# Redesigning a minibinder for bacterial ribonuclease P protein

This site on the bacterial ribonuclease P protein component posed a mixed chemical problem. Its strands offered valines and isoleucines to cover, but lysines and arginines lay all around them. A binder had to bury nonpolar surface while accommodating those positive charges.

Target sequence: MNPPSGVPSLFSFPKQQRLLRRPEFTRTMDNGTKIVTPYLVMIGRRSSGPTSRIGFIVSKKVGGAVTRNRVKRRLRELFRTLPDRPLGMDLVVIARGQAVGADYEALGQSFAMALGKVNQRLEREALRKAASTDS

Starting binder: QTAEEYVEEKVEDVMEYASLKPGSELDIFLKAENEEQREEYIAAIRKIAKKLGVDVEKDMKILEDAGNIEVILRFQ

Computed backbone of the complex, before any changes:
């Protein structure tokens, strides 16, 4: 199944993990917690459902189609092979130029760290909201 | 590439795809190799945050651990 127009690399995941349609991408990117690492930008928000969904963007400034597809494939594999797949998150991952030629382990460490911060932030928001509305 | 240009590039990579609306949080990770670079990165971060309209005294937080710098910007 091919990715939606303007949103590369959704096509190789199970449908329930694939990802964000155009309006969902916009909502996540505008309203999500934004983490920037040397290799990527990760944006995440709480999902409406129990499973996590992820979308990938690889800018044209990263390179030509072959290069962009390779980077996208590596990021997709990192998500697929997570030992503890995150639950209840909508995620967008944007590859930065430095992702080209990155060591896979370094890219994976960056990916995992960013995901951890998104989760941490969403948990803090939930606690803060509970505290401010507690009566 | 100057520290300012480096930090600006990170912010631009977000803003190409996402807006930084009120209520948004931006979390930026940097690695400084030495004290001089650390000082340069922090100065650049403060300058860029001000350009973005962030109150750096109230809405910016910097966390450091062994040359790793995490900067959290809250947009009001």
């Amino acid at each position: 199944m091919n990715p939606p127009s303007g949103v590369p690399s959704l096509f190789s995941f199970p449908k329930q993990q694939r990802l964000l349609r155009r309006p969902e991408f916009t909502r996540t990117m505008d309203n999500g917690t934004k983490i920037v690492t040397p290799y990527l930008v990760m944006i995440g928000r709480r999902s409406s459902g129990p499973t996590s969904r992820i979308g990938f963007i690889v800018s044209k400034k990263v390179g030509g189609a072959v290069t962009r597809n390779r980077v996208k494939r590596r990021l997709r594999e990192l998500f697929r092979t997570l030992p503890d797949r995150p639950l209840g998150m909508d995620l967008v991952v944007i590859a930065r130029g430095q992702a080209v030629g990155a060591d896979y382990e370094a890219l994976g460490q960056s990916f995992a760290m960013a995901l951890g911060k998104v989760n941490q932030r969403l948990e803090r928001e939930a606690l803060r909201k509970a505290a401010s509305t507690d009566s | 590439q100057t520290a300012e240009e480096y930090v600006e590039e990170k912010v631009e990579d977000v803003m190409e795809y996402a807006s930084l609306k009120p209520g948004s949080e931006l979390d930026i990770f940097l690695k400084a190799e030495n004290e001089e670079q650390r000082e340069e990165y922090i100065a650049a971060i403060r300058k860029i945050a001000k350009k973005l309209g962030v109150d750096v005294e109230k809405d910016m937080k910097i966390l450091e651990d062994a040359g790793n710098i995490e900067v959290i910007l809250r947009f009001q």

The 76-residue binder met the site mainly with its first helix, the following loop and its first strand. All structures and binding outcomes here came from computation, and none was measured. In each round, a script made swaps in the reference, meaning the best design so far. Residues belong to the binder unless marked as the target's.

## Round 1: alanine 18 to arginine, glutamate 70 to glycine

In the loop, Ala18 rested against target Met29, while Glu70, on the third strand, formed a salt bridge with target Lys117. The variant ranked far worse, and no reliable complex emerged. Arginine may have crowded a small nonpolar contact, and glycine both removed an acid and could have loosened the strand.

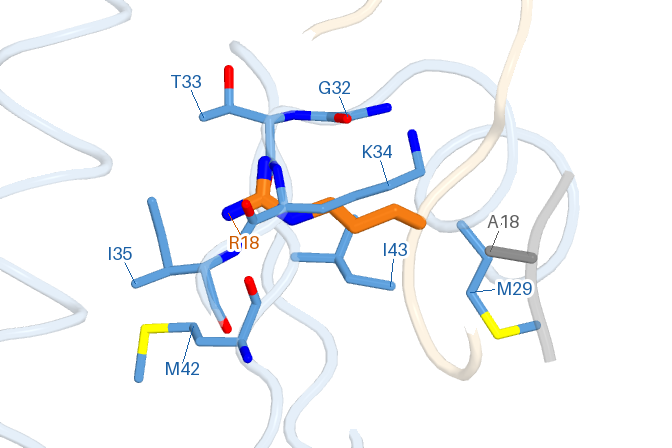
Alanine 18 to arginine, overlaid on the earlier pose near target Met29 and Lys34, with the old side chain gray, the new one orange and target residues blue. The close-ups each come from a single predicted structure, whose polar contacts are dashed; the discussion ignores those that don't recur across predictions.

## Round 2: lysine 21 to tyrosine, arginine 74 to asparagine

Loop residue Lys21 paired with target Asp30; Arg74, on the third strand, had no lasting target contact. Predicted affinity fell sharply, and the binder's placement became uncertain. Tyrosine could not preserve the charge pair, though asparagine, a poor strand former, may also have hurt.

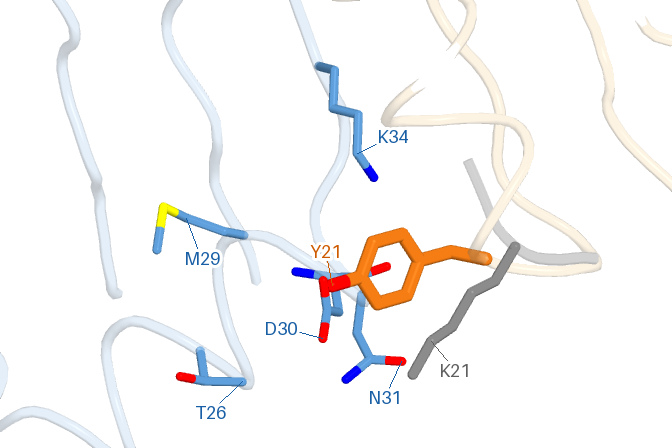
Lysine 21 to tyrosine, overlaid on the earlier pose near target Asp30 and Asn31.

## Round 3: glutamate 9 to aspartate, serine 19 to histidine

Glu9, in the first helix, only grazed target Arg96, and Ser19 hydrogen-bonded from the loop to target Asp30. Predicted affinity was essentially unchanged, so the reference stayed. Asp9 still grazed the arginine and His19 kept the hydrogen bond, so each apparently did its predecessor's job.

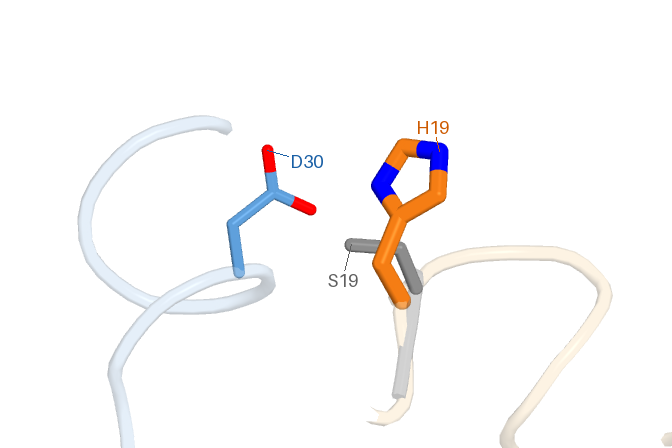
Serine 19 to histidine, with target Asp30.

## Round 4: glutamate 70 to lysine, arginine 74 to methionine

Glu70 supplied the bridge to target Lys117, whereas Arg74 stayed clear of the interface. This design was expected to be a much weaker binder and had no dependable pose. Putting lysine opposite lysine plausibly turned attraction into repulsion, although the methionine's share was unknown.

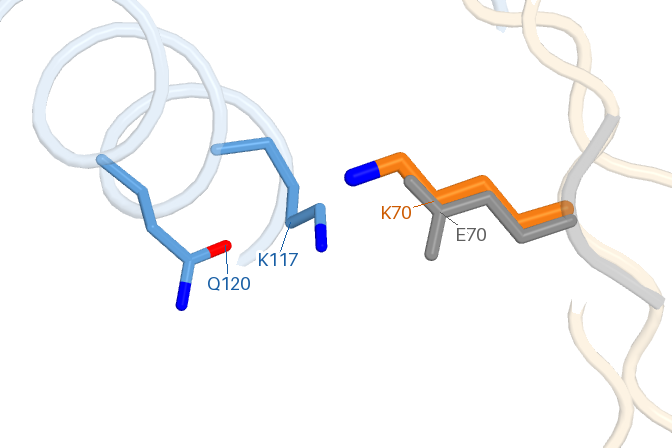
Glutamate 70 to lysine, overlaid on the earlier pose near target Lys117 and Gln120.

## Round 5: glutamate 25 to lysine, leucine 26 to tyrosine, aspartate 27 to asparagine

All three sat on the first strand. Glu25 bridged to target Arg121, Leu26 leaned on target Lys34, and Asp27 touched target Ile35 and made backbone hydrogen bonds with target Lys34 and Val36. The design ranked far worse, without a trustworthy binding mode. Losing two acids and adding a base probably suited this positive patch poorly, and tyrosine added bulk.

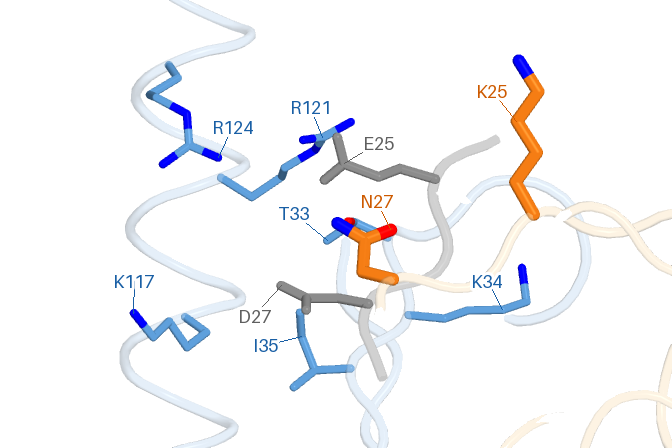
Aspartate 27 to asparagine and glutamate 25 to lysine, with target Lys34, Ile35 and Arg121.

## Round 6: serine 19 to alanine, lysine 21 to arginine

Both loop residues engaged target Asp30, Ser19 by a hydrogen bond and Lys21 by a salt bridge. The variant ranked about level with the reference and was not kept. Arg21 preserved the bridge, while Ala19 merely brushed target Asp30 and Lys34, suggesting that the serine's hydrogen bond was dispensable.

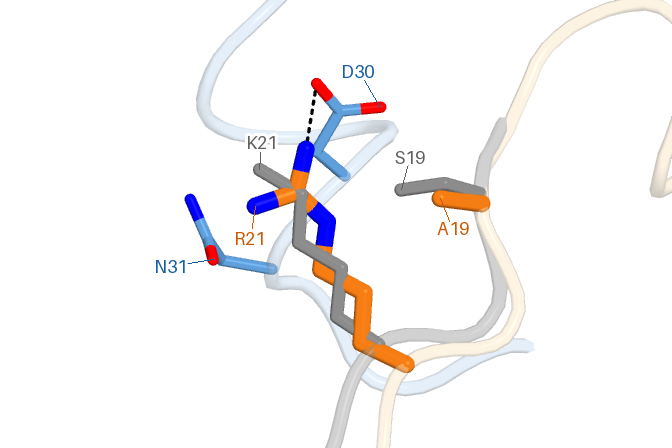
Serine 19 to alanine and lysine 21 to arginine, with target Asp30 and Asn31.

## Round 7: aspartate 27 to asparagine, phenylalanine 29 to leucine

Asp27 and Phe29 paired their backbones with the target strand, and the phenyl ring lay against target Ile35, Met113 and Lys117. The variant was predicted to bind far more weakly, with no convincing pose. Either swap could have retained the backbone bonds, so the lost charge or lost ring was the likelier cause.

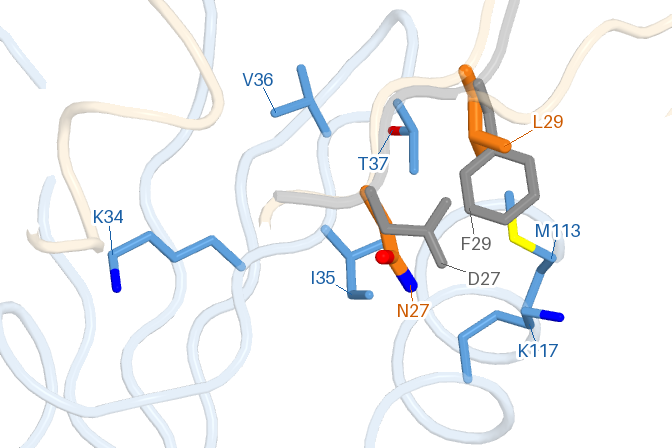
Phenylalanine 29 to leucine and aspartate 27 to asparagine, overlaid on the earlier pose near target Ile35, Met113 and Lys117.

## Round 8: serine 19 to tyrosine, glutamate 25 to aspartate

Ser19 bonded to target Asp30, and Glu25 reached target Arg121. Predicted affinity dropped steeply, leaving the complex poorly defined. Position 19 had accepted histidine and alanine, which cast some suspicion on the shorter reach of Asp25, but tyrosine might simply have been too large.

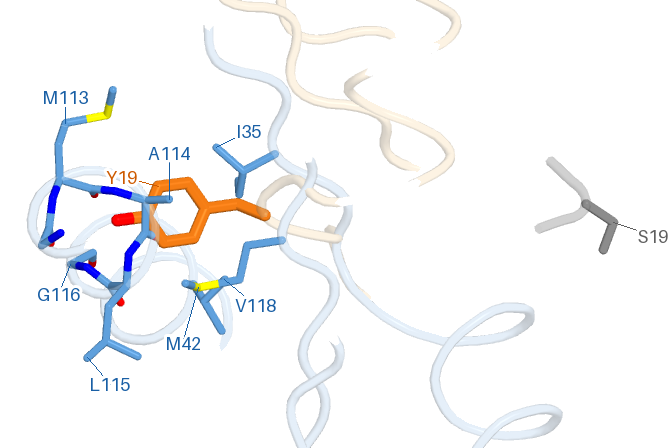
Serine 19 to tyrosine, overlaid on the earlier pose, with target Ile35, Met42 and Met113.

## Round 9: glutamate 9 to tyrosine, glutamate 25 to alanine

Glu9 hardly touched target Arg96, whereas Glu25 was salt-bridged to target Arg121. The pair ranked far worse and gave no reliable placement. Glu25 had now been replaced in three unfavorable variants, which pointed toward its bridge without isolating it.

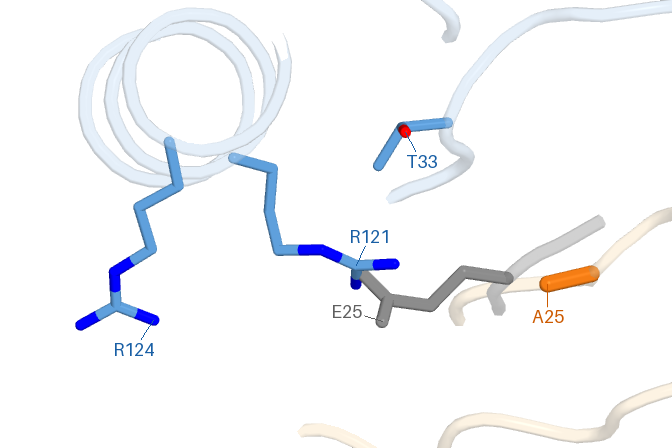
Glutamate 25 to alanine, with target Arg121 and Arg124.

## Round 10: aspartate 13 to glutamate, leucine 73 to methionine

From the first helix, Asp13 bridged to both target Lys61 and Arg96; Leu73, on the third strand, had no regular target contact. The design was expected to be a weaker binder. Glu13 kept only the arginine, and Met73 remained off the interface. The longer acid may have fitted less well, or methionine may have altered the binder's own packing.

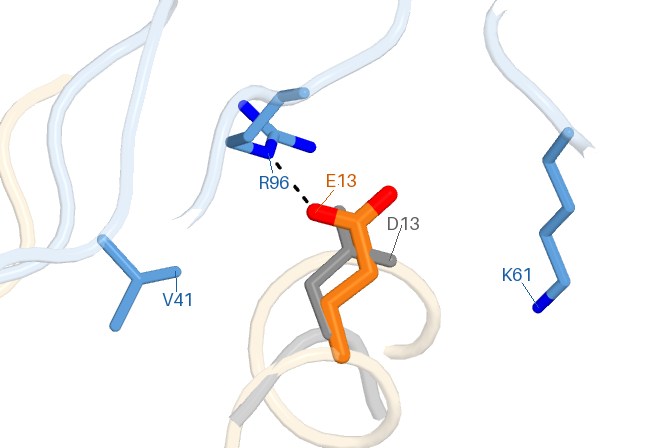
Aspartate 13 to glutamate, with target Val41, Lys61 and Arg96.

## Round 11: aspartate 13 to asparagine, phenylalanine 29 to tyrosine

Asp13 held target Lys61 and Arg96, while Phe29 covered target Ile35, Met113 and Lys117. Predicted affinity fell a long way, and the pose was unresolved. Asparagine could not form salt bridges, and tyrosine may have pushed a hydroxyl into a largely nonpolar patch.

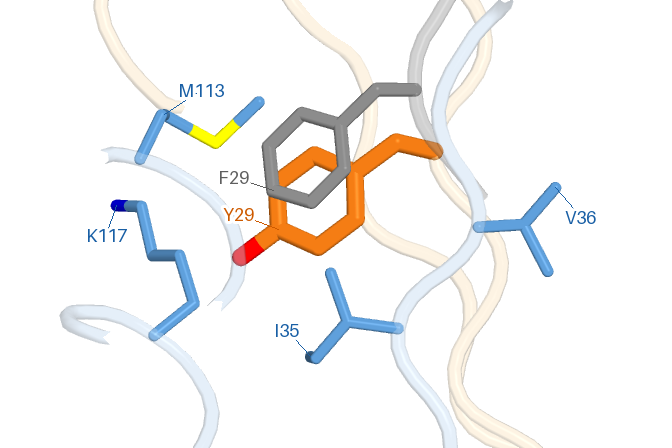
Phenylalanine 29 to tyrosine, with target Ile35, Met113 and Lys117.

## Round 12: glutamate 16 to serine, lysine 21 to glycine, isoleucine 28 to valine

Glu16 in the first helix paired with target Lys61, Lys21 with target Asp30, and Ile28 on the first strand sat against target Val36. The variant ranked far worse, with no credible complex. Removing two charge pairs and trimming a hydrophobic contact may have added up.

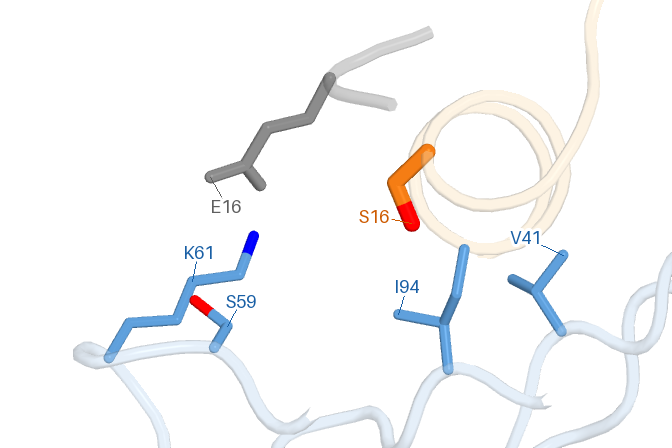
Glutamate 16 to serine, overlaid on the earlier pose near target Ser59 and Lys61.

## Round 13: alanine 3 to proline, lysine 47 to glutamate

Neither Ala3, at the start of the first helix, nor Lys47, in the second, contacted the target consistently. Predicted affinity rose, and this design became the reference. The new residues also stayed off the interface, though Val14 gained contact with target Val36. Contacts did little to explain the result; proline may have steadied the helix start, or the added negative charge may have suited the basic target.

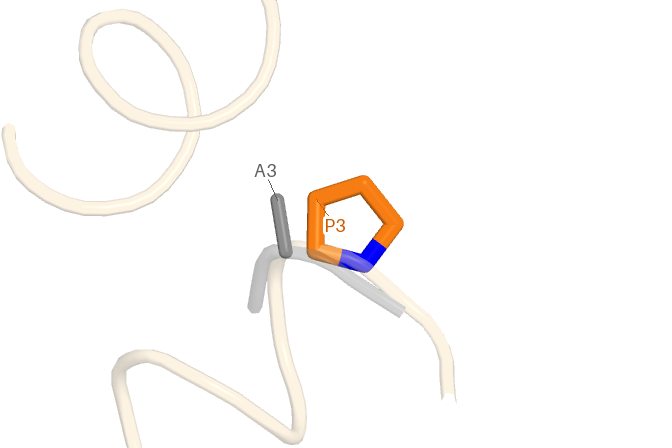
Alanine 3 to proline, with no target residue near enough to draw.

## Round 14: threonine 2 to serine, serine 24 to glutamine, isoleucine 48 to leucine

Ser24, on the first strand, skimmed target Lys34. Thr2 near the terminus and Ile48 in the second helix had no persistent target contacts. The variant was predicted to bind more tightly, and all three swaps were carried forward.

Gln24 hydrogen-bonded to target Lys34 and the backbone of target Asp30, and Asp27 gained a bridge to target Arg121. Meanwhile, Lys21 lost its bridge to target Asp30, and Glu25 lost a backbone bond to target Lys34 and a bridge to target Arg124. Glutamine's reach was a plausible, unisolated explanation, since Ser2 and Leu48 made no steady contacts.

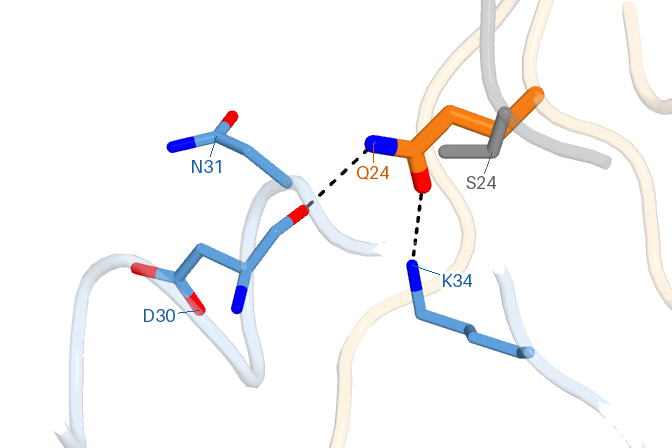
Serine 24 to glutamine, with target Asp30, Asn31 and Lys34.

## Round 15: valine 14 to isoleucine, glutamine 24 to tyrosine

Val14, in the first helix, nestled against target Val36 and Val41, and Gln24 bonded to target Asp30 and Lys34. The design ranked far worse and could not be placed reliably. Isoleucine may have overfilled a snug spot, and a rigid ring was unlikely to reproduce glutamine's bonds.

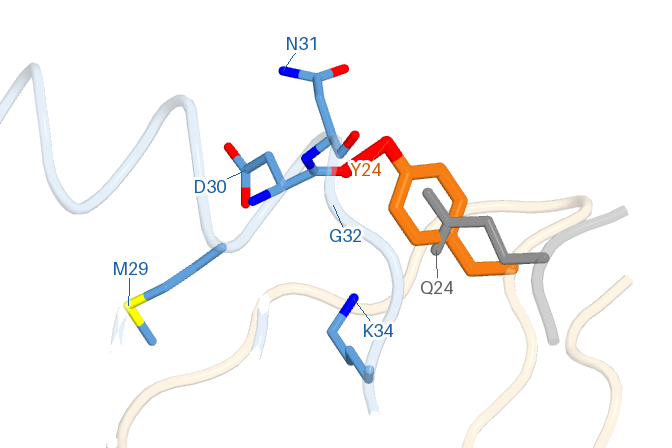
Glutamine 24 to tyrosine, with target Asp30, Asn31 and Lys34.

## Round 16: glutamate 9 to tyrosine, lysine 10 to leucine

Glu9 made only glancing contact with target Arg96. Its helix neighbor Lys10 touched target Val36 but held a positive charge close to that same arginine. Predicted affinity rose sharply, making this the new reference.

Tyr9 lay against target Arg96 and Gln98 and hydrogen-bonded to the backbones of target Pro38 and Gln98. Leu10 met target Pro38, and both new residues made backbone hydrogen bonds to target Arg96. Asp13 traded its bridge to target Lys61 for a hydrogen bond to target Ser59, Glu16 bridged to target Lys60, and Val14 reached target Lys34. Relieved repulsion and added packing probably worked together. Tyr9 had also appeared in round 9, so its value depended on its company.

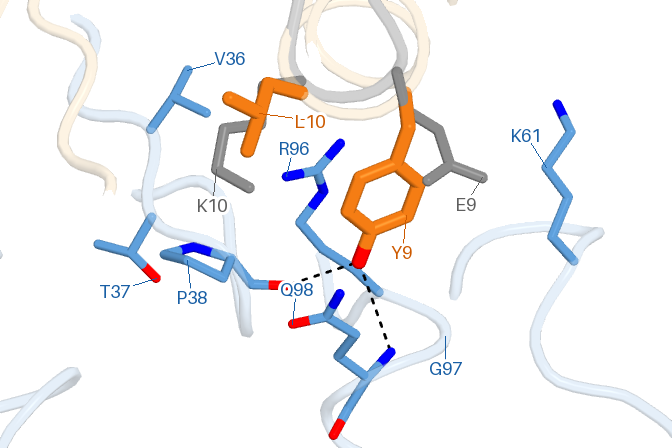
Lysine 10 to leucine and glutamate 9 to tyrosine, with target Pro38, Arg96 and Gln98.

## Round 17: tyrosine 6 to histidine, valine 11 to glutamine

Both first-helix residues were peripheral, Tyr6 brushing target Pro38 and Gln98, and Val11 brushing target Arg96. The variant was predicted to bind much more weakly. His6 touched target Pro38 and hydrogen-bonded to target Arg96, while Gln11 had no steady contact. Tyr9 lost its hold on those same two residues, suggesting that the helix had shifted at its expense.

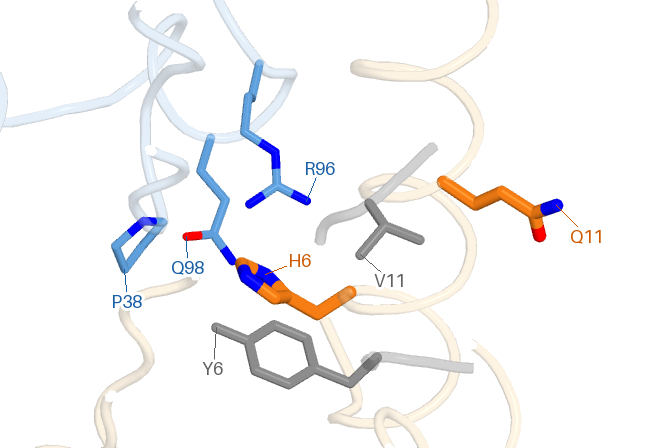
Tyrosine 6 to histidine and valine 11 to glutamine, with target Pro38, Arg96 and Gln98.

## Round 18: valine 14 to asparagine, tyrosine 17 to phenylalanine

Val14 contacted target Lys34, Val36 and Val41, and Tyr17, a helical turn later, covered target Met29, Ile57 and Ile94. Predicted affinity fell heavily, with no settled pose. Burying a polar amide against valines was the likelier cost, though the missing hydroxyl could have mattered.

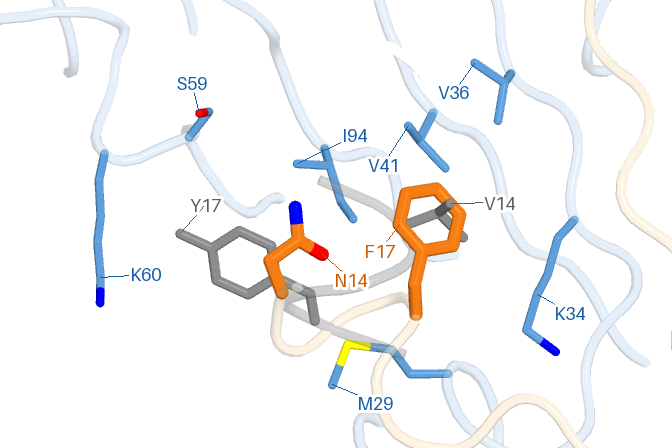
Tyrosine 17 to phenylalanine and valine 14 to asparagine, overlaid on the earlier pose near target Met29, Val36, Val41 and Ile94.

## Round 19: leucine 26 to isoleucine, phenylalanine 29 to arginine

Leu26 lay on target Lys34 and Val36, and Phe29 on target Ile35, Met113 and Lys117. The design ranked far worse. Ile26 no longer reached target Val36. Arg29 kept its backbone bond and touched target Met113, but lost target Ile35 and brought positive charge beside target Lys117. Poorer packing and repulsion probably both contributed, and Tyr9 also lost its bonds to the target backbone.

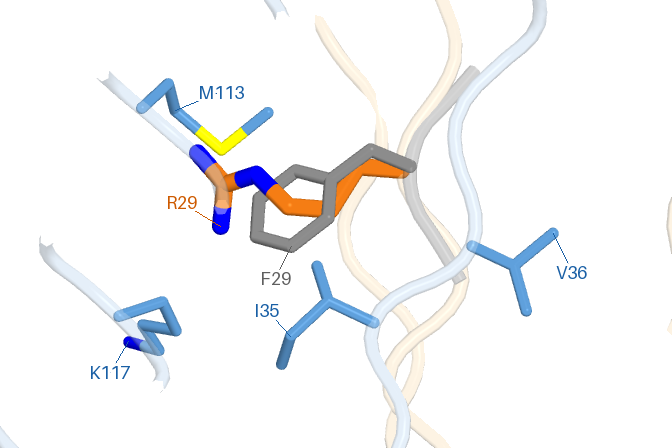
Phenylalanine 29 to arginine, with target Ile35, Met113 and Lys117.

## The resulting design

The best design came from round 16 and combined Ser2, Pro3, Tyr9, Leu10, Gln24, Glu47 and Leu48. It ranked far better than the start, with a confidently predicted interface.

Final binder: QSPEEYVEYLVEDVMEYASLKPGQELDIFLKAENEEQREEYIAAIRELAKKLGVDVEKDMKILEDAGNIEVILRFQ

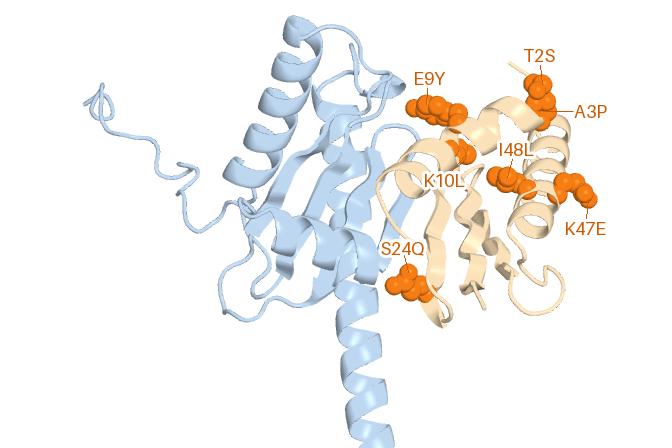
The final complex, with the target pale blue, the binder pale orange and side chains that differ from the start as orange spheres.

## What this target wants from a binder

The predictions favored a strand paired with the backbone of target Lys34 and Val36 through Asp27 and Phe29, backed by nonpolar side chains at 26 and 28 and a phenyl ring at 29. On the helix, they favored a small hydrophobe at 14, tyrosine at 17, and Tyr9 with Leu10 beside target Pro38 and Arg96, with Tyr6 and Val11 left in place.

Acids at 12, 13, 16, 25, 27 and 70 answered the target's lysines and arginines in the modelled complex. Glutamine at 24 linked target Asp30 and Lys34, while loop positions 19 and 21 accepted modest changes.

The predictions argued against positive charge facing target Arg96, Lys117 or Arg121, against removing or resizing the bridging acids, and against extra bulk or polarity at 14. Because every round combined swaps, these preferences were better supported as a pattern than position by position.